Student: What chemical problem does this site pose? The target is an anti-sigma factor antagonist from Alphaproteobacteria, possibly just one domain of it, and the binder is a nanobody.

The target sequence is MELHESTQDGVTIIAPKGNINRATSPELQARLGPMVEEGRSVVVDLSEAATVSSAGLRVMFIIAKAAGENSKFVLASPNEMVADILNVTGFASLITVKDDVESAISYVNSQ

The starting nanobody is QVQLVESGGGLVQPGRSLRLSCAASGYTVADEFMAWYRQAPGKQRELVASIWLYDVTVYADSVKGRFTISRDNGKNTVYLQMNSLKPEDTAVYYCNVILDTYWGQGTQVTVSS

This is the structural model for those sequences.
Amino acid sequence: MELHESTQDGVTIIAPKGNINRATSPELQARLGPMVEEGRSVVVDLSEAATVSSAGLRVMFIIAKAAGENSKFVLASPNEMVADILNVTGFASLITVKDDVESAISYVNSQ
Amino acid sequence: QVQLVESGGGLVQPGRSLRLSCAASGYTVADEFMAWYRQAPGKQRELVASIWLYDVTVYADSVKGRFTISRDNGKNTVYLQMNSLKPEDTAVYYCNVILDTYWGQGTQVTVSS
């Protein structure tokens, strides 16, 4: 799975490209897990994520739990289909979702 | 083959309680994200409650404080305890593995004087 990493305003941004599913989500977990366990706050830029399956939700849930209250794990820029999935499953009540990366970075950097 | 069988619905008076059950086969309830949805006549199906890993739960605002989702992994069963029932809770209730396309027949709950 293609994962682009960048840093903006001190915040790590990970941008997966394509489908987040059973085949691809293990790599997402392997990249993000250590970051949140170290206490780094992470924004996941979903602008190029085409779909998210239940396996993808599972990985993002595990990462969010690992982040706990020690770091922030925020999703940004889901397309309409992904946003609907996050809402109808109740996942958006469990993890912060922002409309764009800029809003997500502001959220992470707020006190 | 996978199967989810909802039961425990019925006709009850406002203020009473019901407990719904969802018996699963072909799924392992302990490993799945499980949910209860409901659909009233003429309305779209809506999330009522979901249970995630580590028993993390989400509730619709309309049922929060009155309904409790739980599971018994030994019986491979998910429950919805519904207290202080209101006429607005009248619907067919479905359990579902989140994002799965399988839906059972559901169980009817009718809250009426």

Tutor: The binder has to cover a largely helical, hydrophobic surface while accommodating the polar groups around it. The target's L57, F61, I62, F91 and L94 are nonpolar, but S54, T89 and S93 carry hydroxyls, and R58 and K65 are positively charged. Every structure, gain, loss and tie discussed here is a computational estimate, not a measurement. Numbering runs sequentially along each chain, without an antibody scheme.

Student: The first round makes V58->Q in the binder's CDR2. The valine rests against target S93 and L94. What happens?

Tutor: The mutant underperforms in silico. Glutamine keeps L94 and hydrogen-bonds to target S93 and the G90 backbone, but binder Y37 loses its hydrogen bond to the target V88 backbone. The new bonds may not repay that loss and the cost of shedding water. The starting sequence remains the working design.

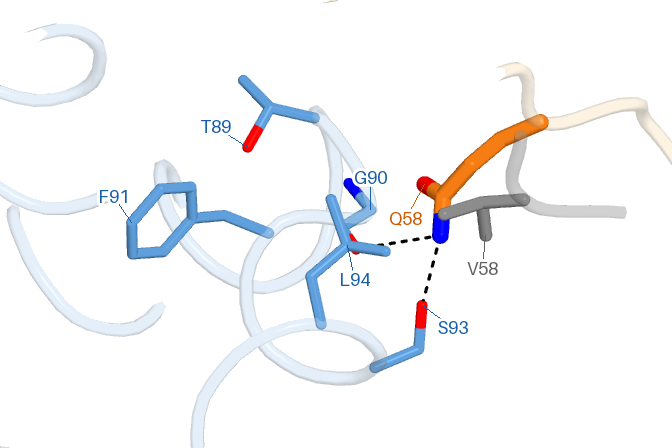
V58->Q near target G90, S93 and L94, with the old side chain gray, the new one orange and target residues blue. In every panel, a dashed line is a polar contact in that particular model; the text goes by what most predictions agree on, which may be fewer bonds.

Student: What about W52->F, also in CDR2? The tryptophan spans target L57, F61, T89, F91 and L94.

Tutor: The modelled interface improves, and F52 enters the working design. It touches only F61, F91 and L94, but binder F33 now reaches target F61 and binder V56 reaches target L94, while binder L53 lets go of target I62. Perhaps the smaller ring lets its neighbours settle differently while keeping an aromatic face on the patch.

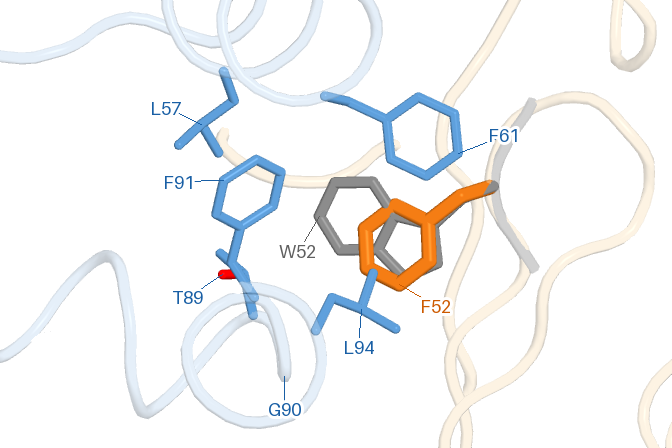
W52->F among target L57, F61, T89, F91 and L94.

Student: In CDR3, I98 leans on target T89. How does I98->S fare?

Tutor: It comes out about level, so isoleucine stays. The pose shifts, and binder S98 and E32 both hydrogen-bond to target S54. Binder F33 moves from target L57, R58 and F61 to V88 and T89. Gains and losses appear to cancel.

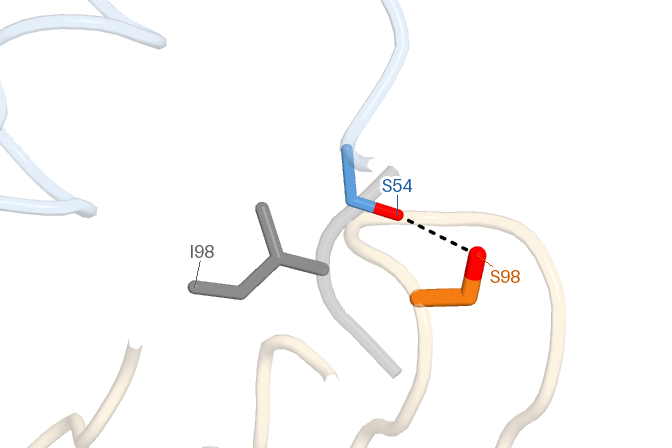
I98->S near target S54, with the old binder laid onto the new pose.

Student: Now D31->P and E32->W in CDR1 come with F52->W and I98->H. The D31 backbone hydrogen-bonds to target R58, which E32 only grazes. F52 touches target F61, F91 and L94, and I98 touches T89.

Tutor: This combination outperforms the working design in silico, and all four mutations carry forward. P31 has no lasting contact, but W32 lies against target S54, L57 and R58. W52 regains L57 and T89, and H98 makes a backbone hydrogen bond with S54. Binder F33 trades target L57, R58 and F61 for T89, and binder L53 recovers I62. A broad ring plausibly suits the leucine and the arginine's long side chain, but this round cannot credit any one mutation.

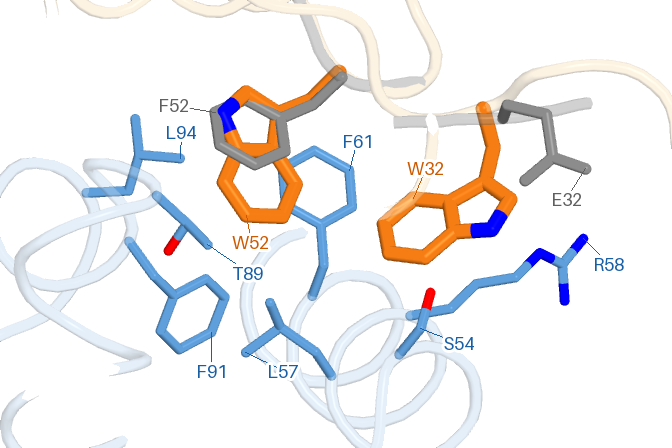
F52->W and E32->W beside target S54, L57, R58, F61 and L94.

Student: CDR2's L53 sits on target F61 and I62. What does L53->R do?

Tutor: The modelled interface deteriorates sharply, and no reliable pose emerges. The likely trouble is a positive charge placed on hydrophobic residues, close to the target's own R58.

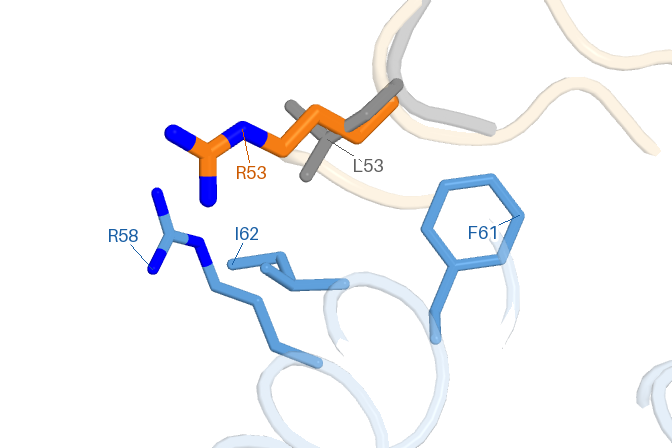
L53->R near target R58, F61 and I62, with the variant laid onto the earlier pose.

Student: And F33->W in CDR1, where the phenylalanine touches target T89?

Tutor: It underperforms in silico. Tryptophan touches the same threonine, so the contacts leave the drop unexplained. F33 stays.

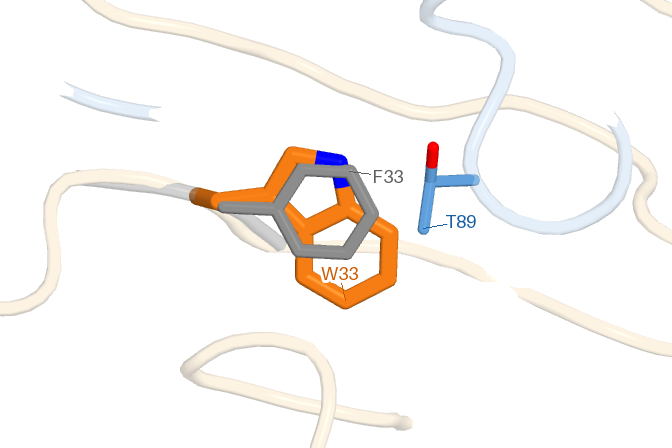
F33->W beside target T89.

Student: Next come W32->G, L53->I, Y54->F and V58->I together. W32 covers target S54, L57 and R58, and L53 meets F61 and I62. Binder Y54 touches target F61 and K65, and V58 now touches G90 and L94.

Tutor: The set underperforms badly in silico, with no dependable pose. Removing the whole side chain at 32 is the most drastic change and a natural suspect, but the three subtler mutations could contribute.

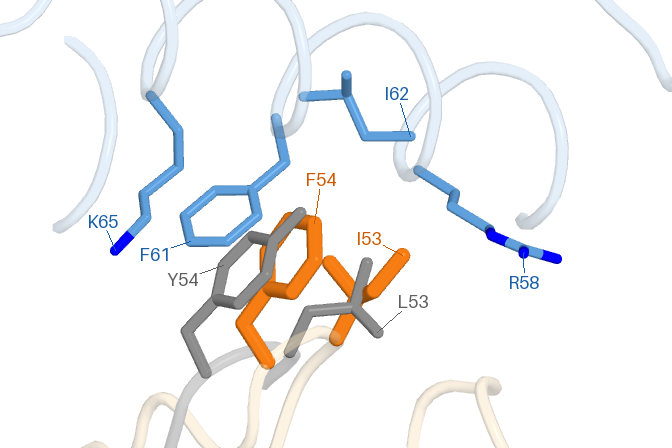
L53->I and Y54->F near target R58, F61, I62 and K65.

Student: What follows from W52->S, given that the tryptophan again reaches target L57, F61, T89, F91 and L94?

Tutor: A large deterioration of the modelled interface, leaving the binder's position uncertain. A small polar serine presumably cannot cover a patch that either aromatic ring can.

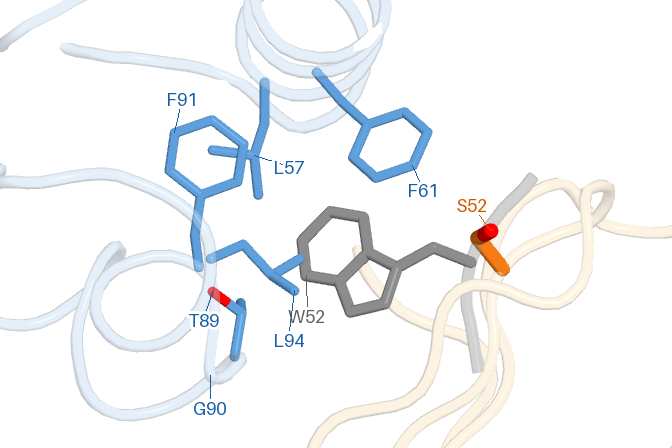
W52->S near target L57, F61, F91 and L94, with the variant laid onto the earlier pose.

Student: How about V58->Y, replacing the valine against target G90 and L94?

Tutor: It underperforms by a wide margin in silico. Tyrosine keeps both contacts and adds target S93, but binder S50 loses its hydrogen bond to the target T89 backbone. As with glutamine, a longer side chain here accompanies a lost bond nearby, which suggests that it disturbs the fit along this edge.

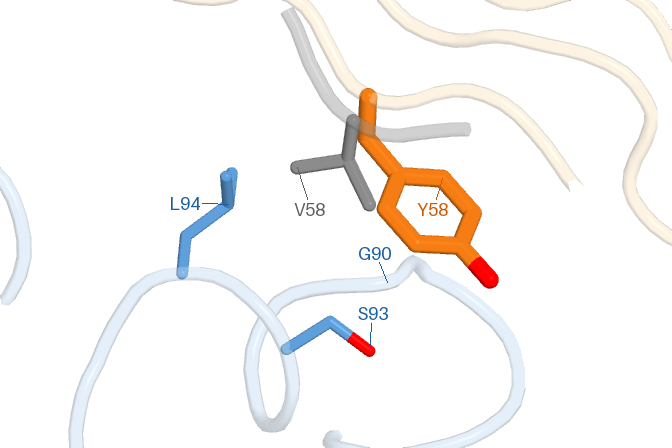
V58->Y beside target G90, S93 and L94.

Student: H98 has its backbone hydrogen bond with target S54. What does H98->N bring?

Tutor: The modelled interface improves, and N98 joins the working design. The same bond persists, so the contacts do not reveal why. The compact amide may simply sit more comfortably in CDR3.

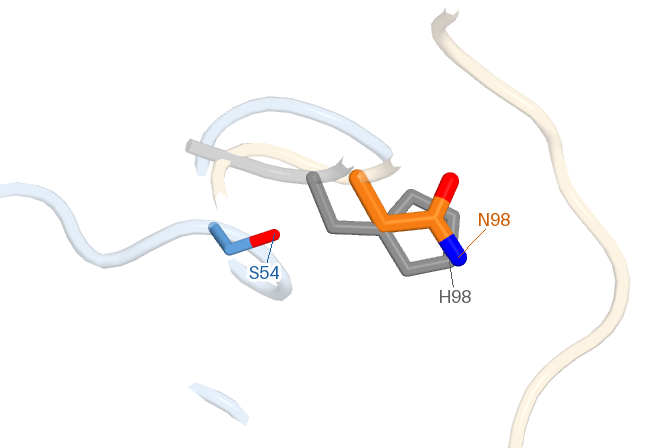
H98->N beside target S54.

Student: This round combines V29->E, S50->H, W52->V and L53->V. V29, in CDR1, just brushes target R22, and S50, in CDR2, bonds to the T89 backbone. W52 covers the patch around target F61, and L53 touches F61 and I62.

Tutor: The modelled interface deteriorates greatly, and the pose shifts. E29 forms a salt bridge with target R22, H50 touches G90 and L94, and binder L99 gains L57. However, each new valine keeps only F61. Binder F33 and L47 leave target T89, and binder Y54 leaves F61. A peripheral salt bridge probably cannot offset so much lost packing, though the blame cannot be divided.

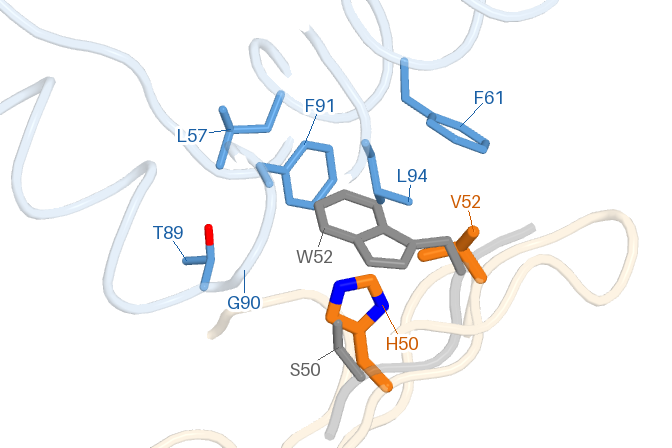
W52->V and S50->H near target F61, T89, G90 and L94.

Student: What about W32->Q alone, at the ring lying on target S54, L57 and R58?

Tutor: In silico it underperforms heavily. Glutamine retains only R58. Binder L53 swaps target F61 for R58, binder Y54 loses K65, and framework L47 loses T89. The ring seems both to cover its own patch and to help seat the rest of the binder.

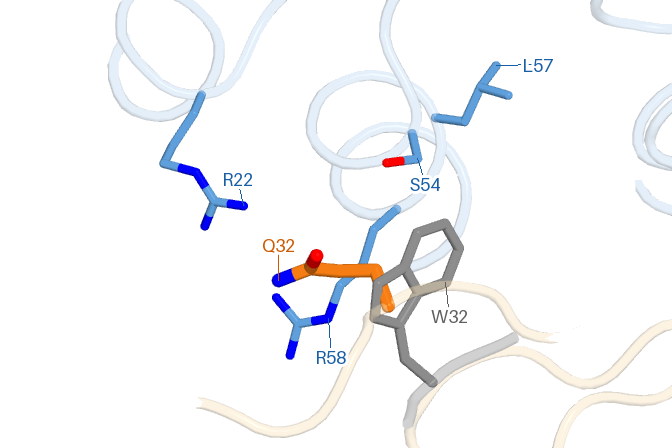
W32->Q near target R22, S54, L57 and R58.

Student: W52->L keeps a hydrophobic side chain where tryptophan meets target L57, F61, T89, F91 and L94. How does it compare?

Tutor: The modelled interface deteriorates markedly. Leucine reaches only F61 and L94. Binder W32 gains a hydrogen bond to target S54, but binder L47 and S50 lose T89, and V58 loses G90. Hydrophobicity alone appears insufficient. Both aromatic rings reach target F91, which leucine misses.

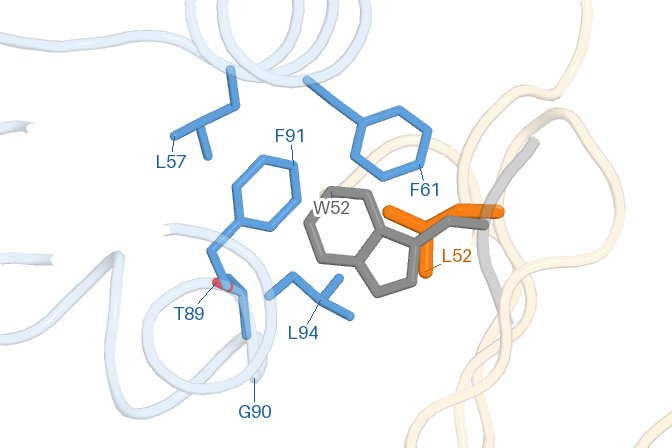
W52->L among target L57, F61, T89, F91 and L94.

Student: CDR2's V56 touches target F61 and L94. What is the effect of V56->I?

Tutor: The modelled interface is essentially unchanged, and valine is kept. Isoleucine holds both contacts and adds target K65, so there seems to be room for an extra carbon but little reward.

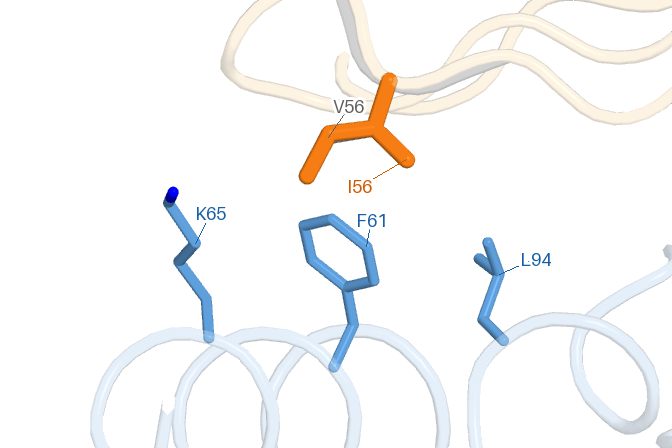
V56->I beside target F61, K65 and L94.

Student: Now take W32->Q, W52->V, V56->W and T57->Y. The tryptophans cover the target from S54 across to L94, V56 meets F61 and L94, and CDR2's T57 scarcely reaches L94.

Tutor: This variant severely underperforms in silico and finds no convincing pose. W32->Q is costly by itself, and valine removes the ring at 52, so the result says little about the new aromatics at 56 and 57.

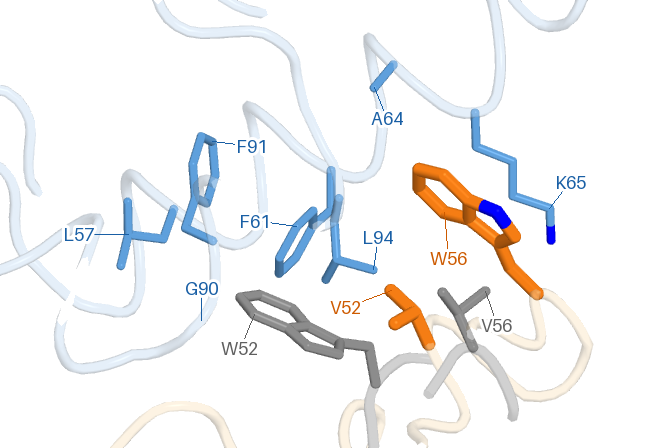
W52->V and V56->W near target L57, F61, K65 and L94.

Student: And W32->F, S50->G, V56->L and L99->S? W32 lies on target S54, L57 and R58, S50 bonds to the T89 backbone, and V56 touches F61 and L94. CDR3's L99 contacts target S54 and T89.

Tutor: The modelled interface deteriorates steeply, with no trustworthy placement of the binder. Three side chains shrink at once, which may remove too much support. Whether phenylalanine alone would serve at 32 remains open.

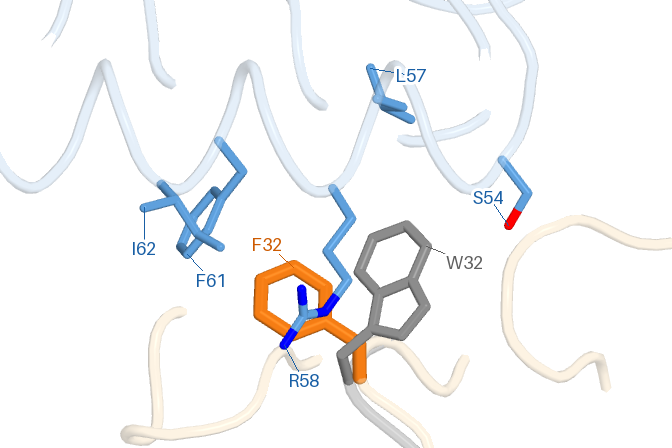
W32->F near target S54, L57 and R58, with the variant laid onto the earlier pose.

Student: What does N98->T do, where asparagine has the backbone hydrogen bond with target S54?

Tutor: Threonine underperforms in silico, so asparagine stays. The bond survives, as it does with histidine, and therefore cannot explain the differences among the three. Their influence on loop shape is one possibility.

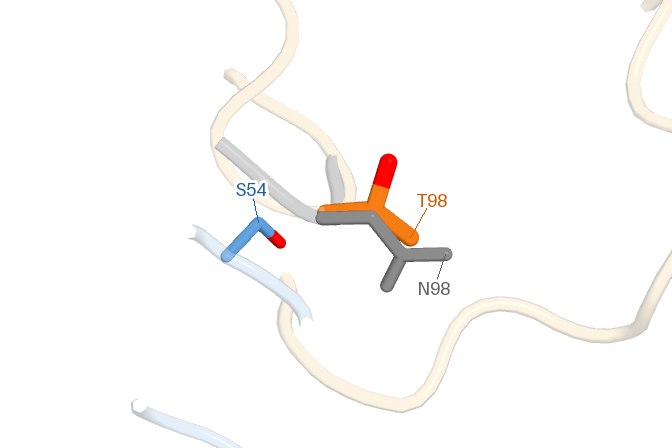
N98->T beside target S54.

Student: What about S50->W, at the serine that hydrogen-bonds to the target T89 backbone?

Tutor: The modelled interface deteriorates drastically, and the binder has no well-defined pose. Tryptophan removes the hydroxyl and probably crowds a spot where the chains approach closely.

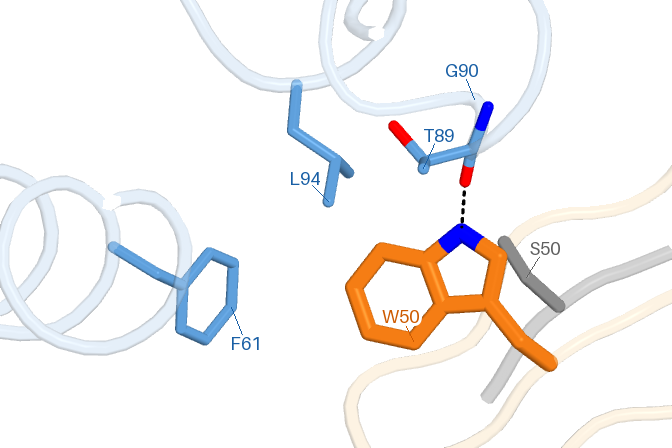
S50->W near target F61, T89, G90 and L94.

Student: Which design comes out best overall?

Tutor: The working design established by H98->N. Its net mutations are D31->P, E32->W and I98->N. It far outperforms the start in silico, and its interface is predicted with confidence, although real binding is unknown.

Its sequence is QVQLVESGGGLVQPGRSLRLSCAASGYTVAPWFMAWYRQAPGKQRELVASIWLYDVTVYADSVKGRFTISRDNGKNTVYLQMNSLKPEDTAVYYCNVNLDTYWGQGTQVTVSS

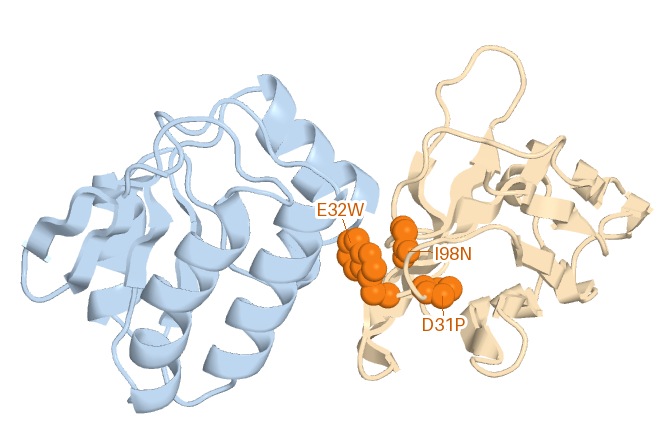
The whole final complex, with the target pale blue, the binder pale orange and side chains that differ from the start as orange spheres.

Student: So what does this target want from a binder?

Tutor: The predictions favor two aromatic anchors. One is tryptophan at binder position 32, over target S54, L57 and R58. The other is at 52, against target F61, F91 and L94. Phenylalanine does better there in the starting background, while tryptophan is the one retained and the only one tried alongside W32. Around target F61, they favor the nonpolar packing of binder L53, Y54 and valine or isoleucine at 56.

Along target V88 to G90, the predictions favor a close fit, with binder Y37 and S50 hydrogen-bonding to the backbone and F33, L47, V58 and L99 packing nearby. At binder position 98, facing target S54, they prefer asparagine to histidine or threonine.

They disfavor giving up either aromatic anchor, putting arginine at 53, or enlarging 33, 50 or 58 with the residues tried singly there. An added hydrogen bond or salt bridge is no guarantee of a better modelled interface, especially when existing contacts are lost along with it.